# Nanobody edits against a viral HhH-GPD domain-containing protein

The binder, a nanobody, covered a mostly helical surface near the N-terminus of an HhH-GPD domain-containing protein from a viral metagenome. Acidic side chains lay there among aliphatic and aromatic ones. All structures and changes in binding came from computation, not measurement.

Target sequence: MTDTIICISKDYINADDLVGLQEYFADLQESEFSSEPSWDYIFQKVYLHACLKKRATTAEWLIETVFPKLGAIQQIALRQIFSYGKHLLNHTNI

Starting design: QVQLVESGGGLVQVGGSLRLSCVVSGSLRNVDIMGWYRQAPGKRREMVADIRRFGITDYAGSVKGRFTISRDNAKKTSYLQMNNVKPEDTGVYYCRLLQYGDYWGQGTQVTVSS

Backbone model:
């Protein structure tokens, strides 16, 4: 379940399809799970992938919309990835 | 609220062809990973093929080169084209949808006869 959500999210990011990703997350929010996905791990993997692929708008959307829905302890634990994410976004491929 | 309906199963002669269809209905905005699995009597359900939303496919070794999975995103439908069928292809074929959970169809029987 957790790995599937990450895989599908990465496919939308690779395709640069922010609208599709947003629709996918909307369906996730409406869903019931038999076991709780690791939402902090999902956010970390998806956000860093968006940064790696230079999807700045998608990365910003993840921070503004998805990150605030995490629990406070999870947000604190993940805070340091934002500086790494900005580094990935700003690197120029040669 | 999500339902998967398979169609196209039936009797087919060895070396023949058959096309299976799976339609996804319900409130999903998009359909992401679609797949086909099969189960022969007394055996475990096994993967046959899957297709991701943006076209990446994967096949079981036993069907590679003979079966082709495709999809129509507008119709939320996957297709399994079965060519050059063999007796070992006999079984119940299940459509699978992989989103944030697992959804399965009720299955369609495929019987390969000599």
């Amino acid at each position: 379940m957790t790995d599937t959500i990450i895989c599908i999210s990465k496919d939308y990011i690779n395709a640069d399809d922010l609208v599709g990703l947003q629709e996918y997350f909307a369906d996730l929010q409406e869903s019931e799970f038999s076991s709780e996905p690791s939402w902090d791990y999902i956010f970390q993997k998806v956000y860093l992938h968006a940064c790696l692929k230079k999807r700045a708008t998608t990365a910003e959307w993840l921070i503004e919309t998805v990150f605030p829905k995490l629990g406070a302890i999870q947000q604190i634990a993940l805070r340091q990835i934002f500086s790494y994410g900005k580094h990935l976004l700003n690197h120029t491929n040669i | 609220q999500v339902q998967l309906v398979e169609s196209g199963g039936g009797l087919v002669q060895v070396g023949g062809s058959l096309r299976l269809s799976c339609v996804v209905s319900g409130s999903l905005r998009n359909v992401d990973i679609m797949g086909w699995y099969r189960q022969a009597p007394g055996k475990r359900r096994e993967m046959v093929a899957d297709i991701r939303r943006f076209g990446i496919t994967d096949y079981a070794g036993s069907v590679k080169g003979r079966f082709t999975i495709s999809r129509d995103n507008a119709k939320k439908t996957s297709y399994l084209q079965m060519n050059n069928v063999k007796p070992e292809d006999t079984g119940v074929y299940y459509c699978r949808l992989l989103q944030y959970g697992d959804y399965w169809g009720q299955g369609t029987q495929v019987t390969v006869s000599s």

Numbering ran sequentially along each chain, not by an antibody scheme. Each mutant was made from, and compared with, the best design so far, called the working design.

## 1. N30Y

The binder's N30, in CDR1, hydrogen-bonded to target E23. With N30Y introduced, predicted affinity fell sharply. No reliable pose emerged, perhaps because the ring was too bulky for this small polar site.

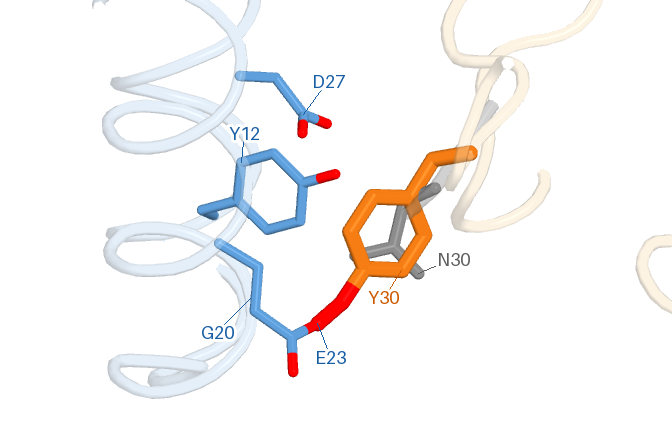
N30Y near target Y12, G20, E23 and D27, with the old side chain gray, the new one orange and target residues blue. Dashes in these pictures mark polar contacts in a single prediction; the text counts only contacts that most of the models share.

## 2. Y100A

In CDR3, Y100 lay against target D27, L28, S31 and F33. Y100A made no appreciable difference to predicted binding, and was not kept. Alanine still reached target D27 and L28, while binder R52 gained target C7 and binder L98 lost target T4. The ring seemed dispensable.

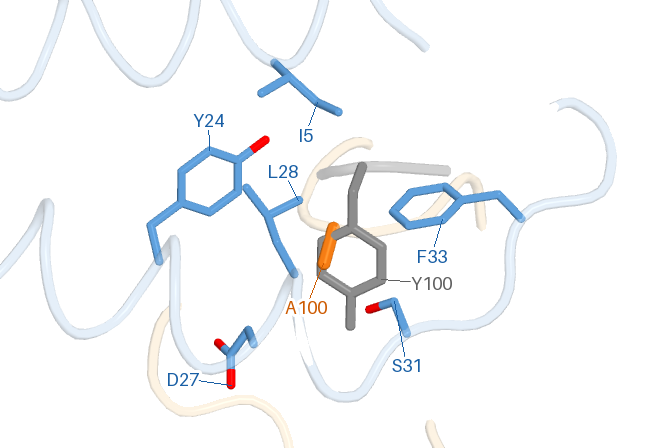
Y100A beside target D27, L28, S31 and F33.

## 3. R53T

R53 of CDR2 rested on target Y12. Once R53T was introduced, the nanobody became a far weaker binder in the prediction. It could not be placed confidently; threonine probably lacked the reach to cover the tyrosine ring.

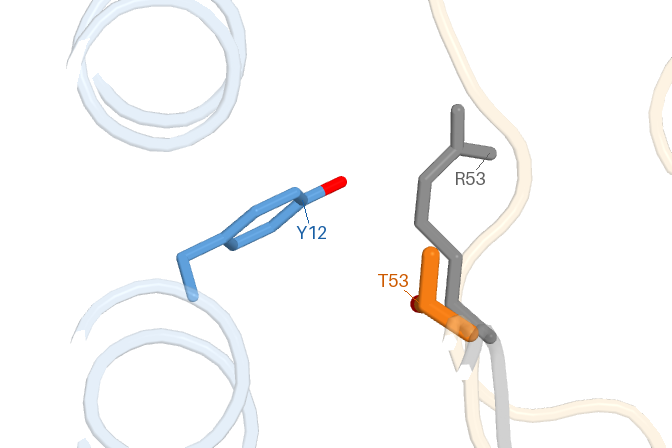
R53T beside target Y12.

## 4. N30F

This mutant replaced the asparagine that bonded to target E23. Predicted binding, given N30F, dropped steeply. Like tyrosine, phenylalanine left the pose uncertain, suggesting that the site needed a compact hydrogen-bond donor.

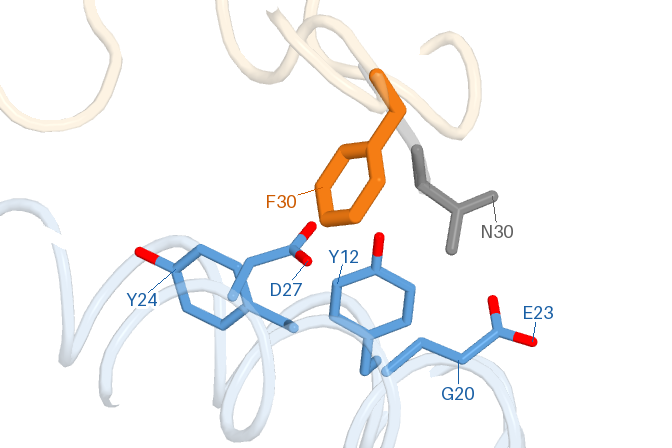
N30F near target Y12, G20, E23, Y24 and D27.

## 5. D32L

D32 of CDR1 touched target I8 and Y12, hydrogen-bonding to the latter. The computed result of D32L was a large loss of binding. No dependable complex was found, plausibly because leucine could not supply that bond.

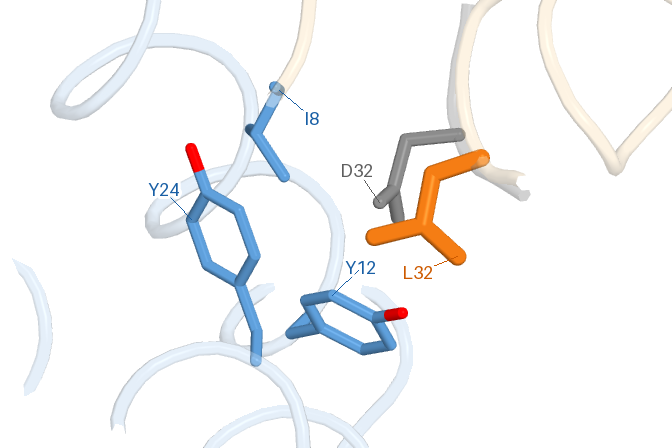
D32L among target I8, Y12 and Y24.

## 6. L98R

L98 of CDR3 sat against target T4. With L98R introduced, predicted affinity rose, and the mutant became the working design. Arginine only grazed target T4 and I8, so contacts did not explain the gain. Its positive charge may have suited the acidic target.

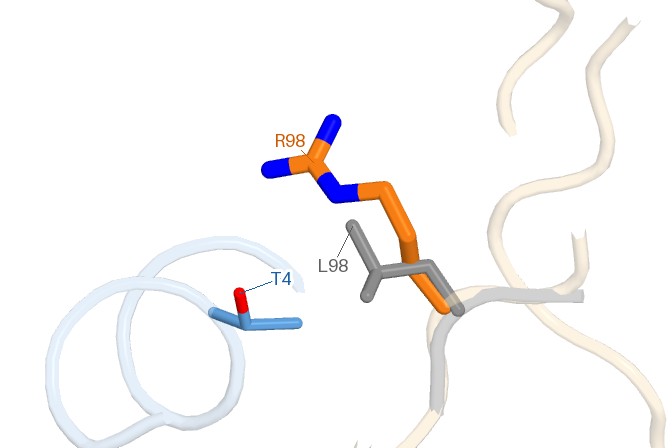
L98R beside target T4.

## 7. R52K

R52 of CDR2 formed a salt bridge with target D11. R52K was predicted to make the nanobody bind worse. Lysine kept the bridge and lay against D11, so charge alone seemed insufficient. Arginine's broad guanidinium group may have paired better with the carboxylate.

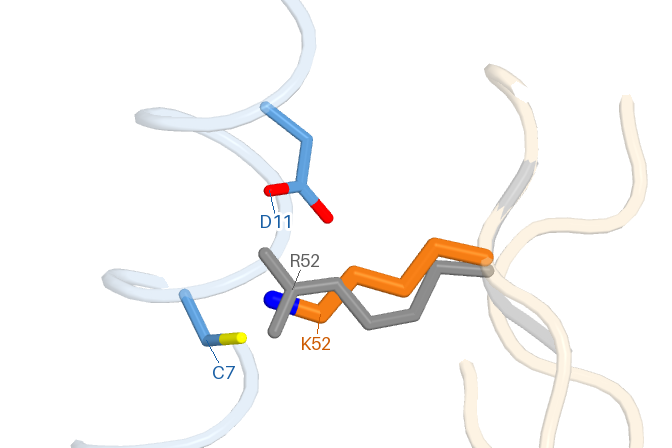
R52K beside target C7 and D11.

## 8. L28A

The binder's L28, in CDR1, leaned on target D27. Once L28A was introduced, the nanobody was expected to be a much weaker binder. Its placement became uncertain. Leucine may have supported the loop's shape as well as touching the target.

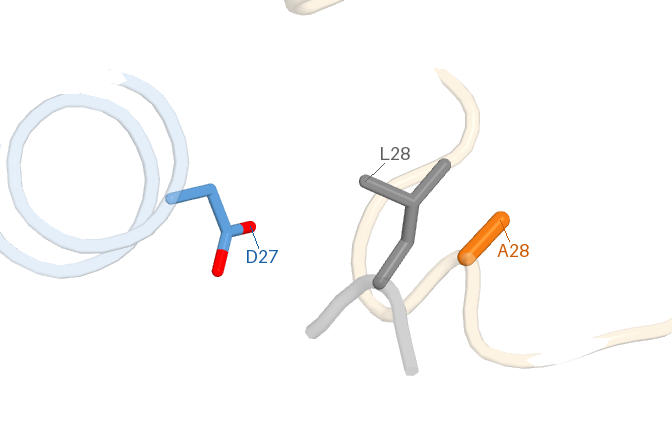
Binder L28A beside target D27.

## 9. R98I

R98 made only glancing contact with target T4 and I8. Modelled binding, given R98I, dropped. Isoleucine brushed the same residues, which suggested that arginine's advantage lay in charge or polarity rather than packing.

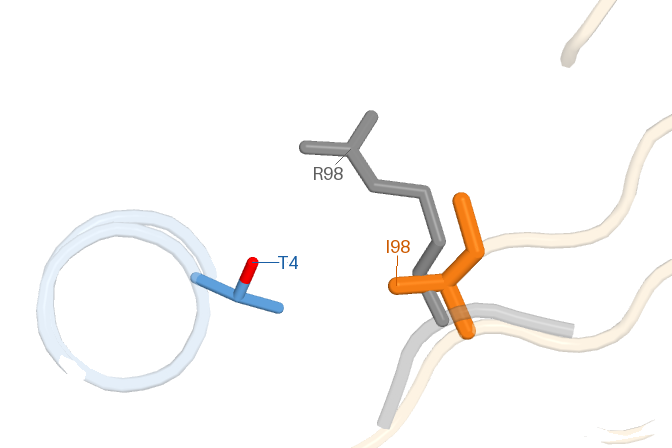
R98I beside target T4.

## 10. Q99I

Q99 of CDR3 made a backbone hydrogen bond to target Y24. The predicted result of Q99I was a loss of binding. Isoleucine kept the bond and added packing on Y24, but binder D32 stopped packing on target Y12, and binder Y100 left target D27. The branched side chain may have shifted its neighbours.

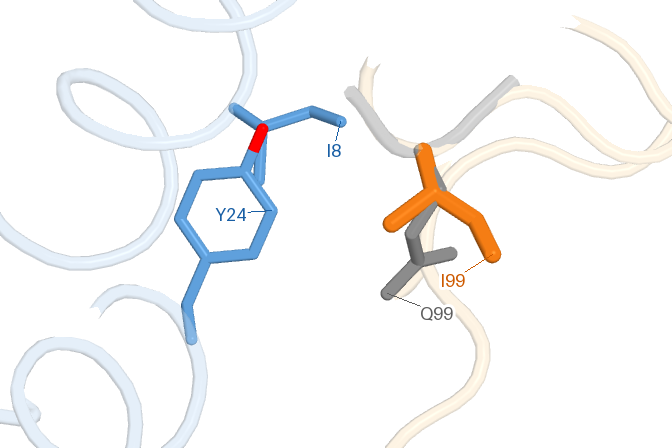
Q99I beside target I8 and Y24.

## 11. R52G

This edit removed the arginine side chain paired with target D11. With R52G introduced, computed affinity fell sharply. No convincing pose remained. Glycine could form no salt bridge and may also have loosened CDR2.

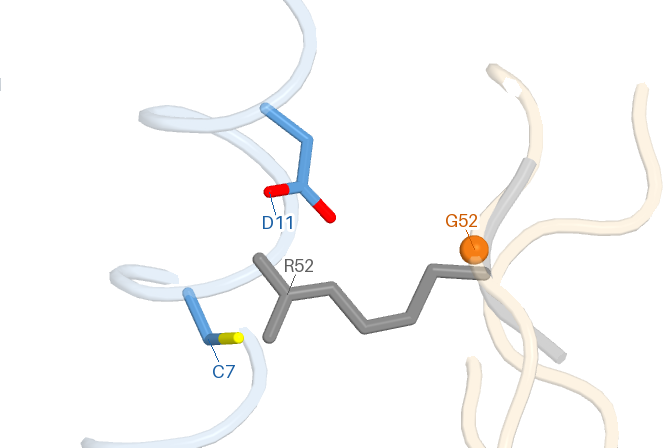
R52G beside target C7 and D11.

## 12. F54W

F54 of CDR2 covered target D11, Y12 and A15. F54W made the nanobody bind worse in the model. Tryptophan covered the same residues, and binder R53 gained a hydrogen bond to Y12, so contacts left the loss unexplained. The larger ring may have fitted less comfortably.

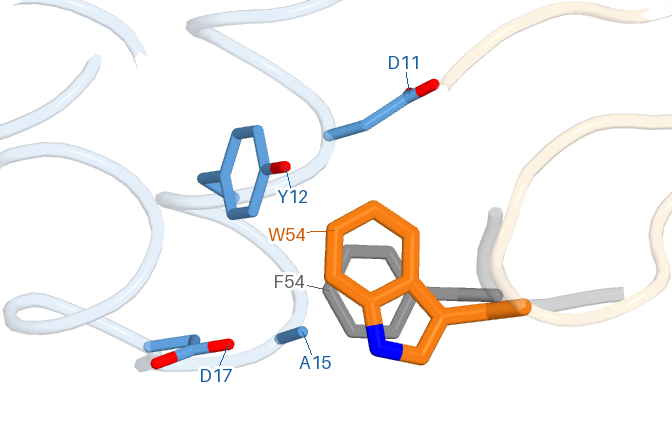
F54W near target D11, Y12, A15 and D17.

## 13. D32N

D32 lay against target I8 and Y12 and hydrogen-bonded to Y12. Once D32N was introduced, the nanobody became a far tighter binder by prediction, and the edit joined L98R in the working design. Asparagine kept those contacts, while binder R29 gained target A26 and binder Y100 lost target D27. The amide probably helped by preserving shape and bonding while removing a negative charge from beside an acidic, partly hydrophobic surface.

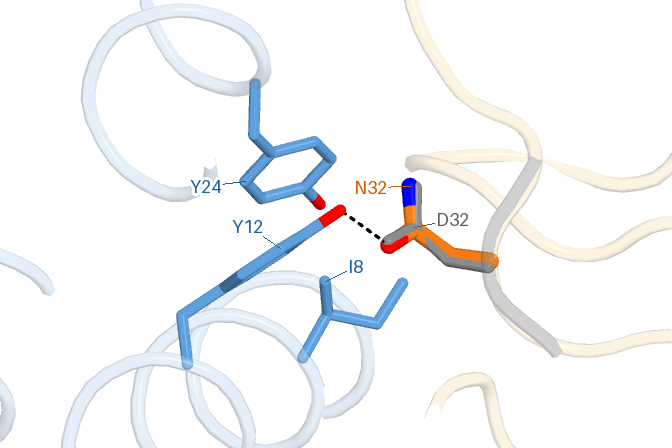
D32N among target I8, Y12 and Y24.

## 14. R98W

In the working design, R98 now hydrogen-bonded to target T4. Predicted binding, given R98W, dropped. Tryptophan packed against T4 without that bond. Like leucine and isoleucine, it was uncharged and largely hydrophobic, apparently a poorer match here.

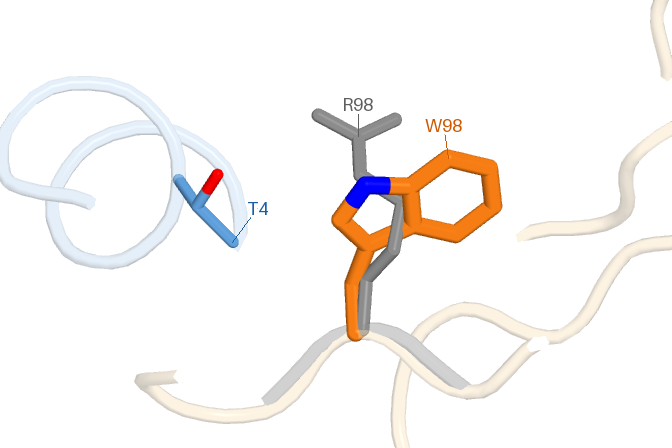
R98W beside target T4.

## 15. N32F

N32 nestled against target I8 and Y12, with a hydrogen bond to Y12. The expected result of N32F was a large loss of binding. As with leucine, no trustworthy pose emerged. Removing the original charge was apparently useful only if the side chain stayed small and polar.

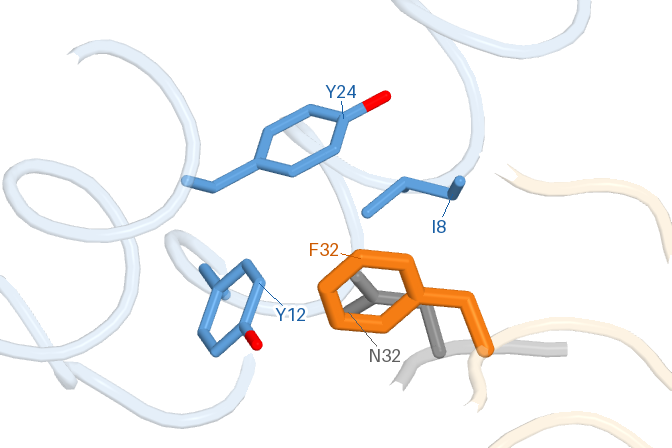
N32F among target I8, Y12 and Y24.

## 16. F54I

The ring of F54 spanned target D11, Y12 and A15. With F54I introduced, predicted affinity fell. Isoleucine reached only D11. Taken with the tryptophan mutant, this suggested that phenylalanine was about the size and shape the patch could use.

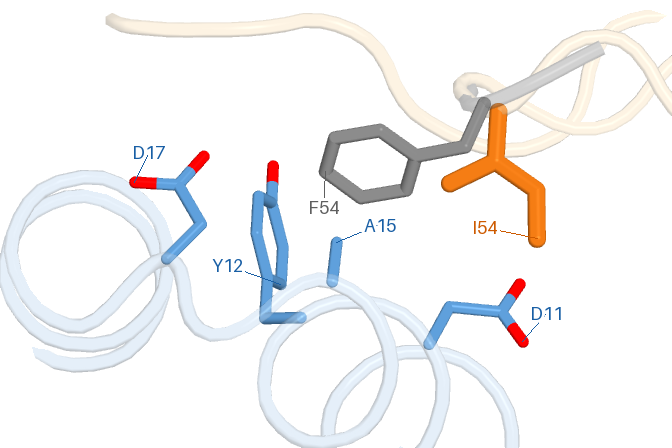
F54I near target D11, Y12, A15 and D17.

## 17. Y100A

Y100 by now touched target I5, L28, S31 and F33, and hydrogen-bonded to S31. Y100A was predicted to make the nanobody bind better, and it entered the working design. Alanine touched just I5 and F33, so added contact was not the explanation. The same edit had been neutral before L98R/D32N, which may have changed how CDR3 sat and made a small residue preferable.

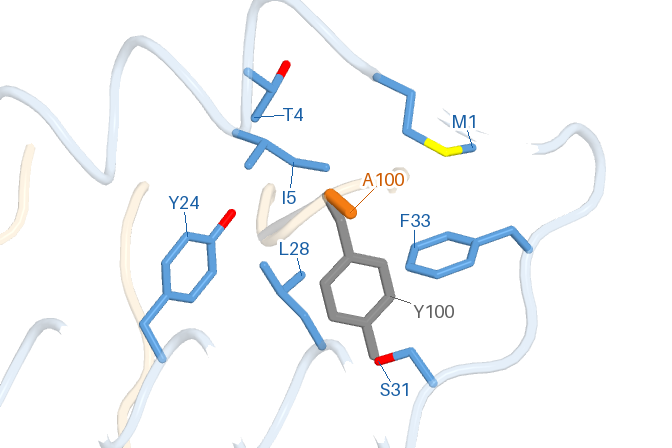
Y100A near target I5, L28, S31 and F33.

## 18. Q99W

Q99 still held target Y24 through a backbone hydrogen bond. Once Q99W was introduced, the modelled nanobody became a much weaker binder. Tryptophan kept the bond and spread over target Y24, D27, L28 and S31. However, binder R29 left target A26, N32 stopped packing on target Y12, and R53 lost its hydrogen bond to Y12. As with isoleucine, local packing seemed to come at the expense of contacts elsewhere.

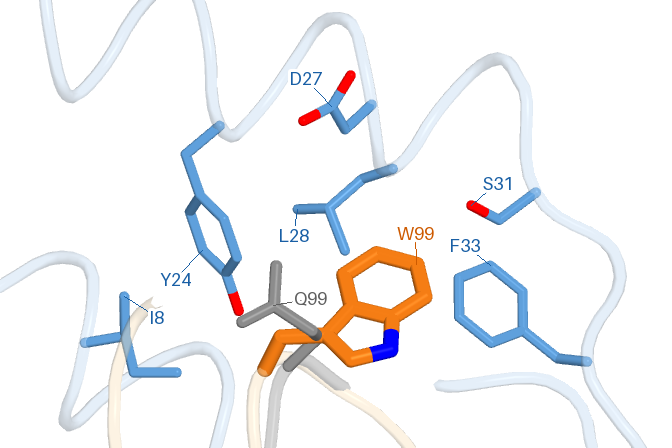
Q99W near target Y24, D27, L28 and S31.

## 19. R29D

R29 of CDR1 lay along target E23, A26 and D27, made a backbone hydrogen bond to D27, and formed salt bridges with D27 and E30. Predicted binding, given R29D, dropped steeply. No credible pose was found, probably because aspartate turned attraction to this acidic cluster into repulsion.

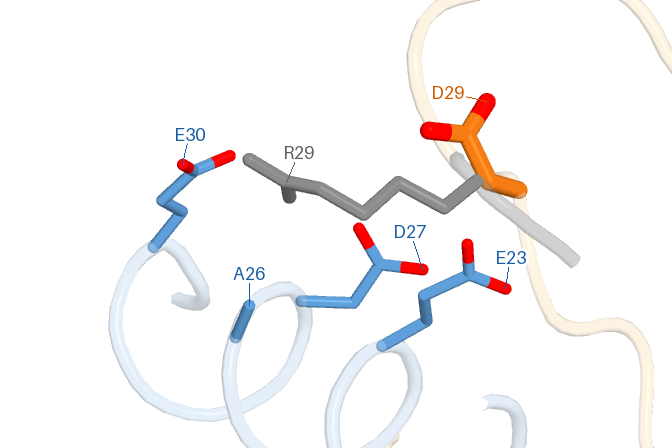
R29D laid onto the earlier design's pose, beside target E23, A26, D27 and E30.

## Final design

The best design carried D32N/L98R/Y100A. It was predicted to bind far better than the starting design, with a confidently modelled interface.

Final sequence: QVQLVESGGGLVQVGGSLRLSCVVSGSLRNVNIMGWYRQAPGKRREMVADIRRFGITDYAGSVKGRFTISRDNAKKTSYLQMNNVKPEDTGVYYCRLRQAGDYWGQGTQVTVSS

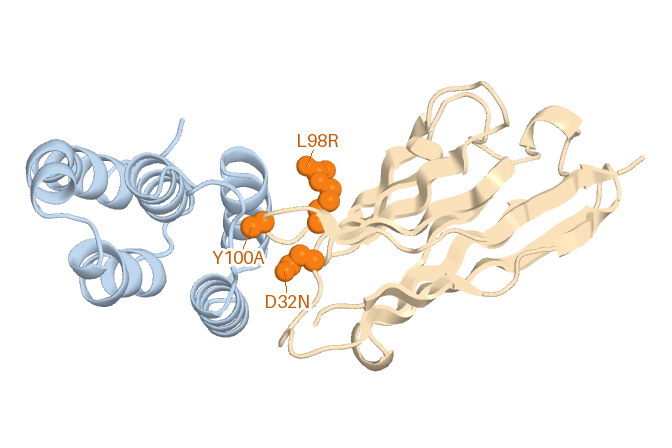
The final complex, with the target pale blue, the binder pale orange and the side chains that differ from the start as orange spheres.

## What the target wanted from a binder

The predictions favored positive charge facing the target's acids: binder R29 against target D27 and E30, and binder R52 against target D11, where even lysine fell short. Near target T4, arginine at binder position 98 outperformed every hydrophobic residue tried.

They also favored small amides in CDR1, with binder N30 bonding to target E23 and binder N32 to target Y12. The binder's R53 and F54 further covered Y12, while its L28 rested on target D27 and its unedited I33 on target I8. In CDR3, glutamine was preferred at position 99, and alanine at 100 helped only once the other retained edits were present.

The changes to avoid, by these predictions, were acidic residues at binder positions 29 and 32, bulky hydrophobic ones at 30, 32 and 99, shortened side chains at 28, 52 and 53, and resizing F54. Additional packing did not by itself improve predicted binding.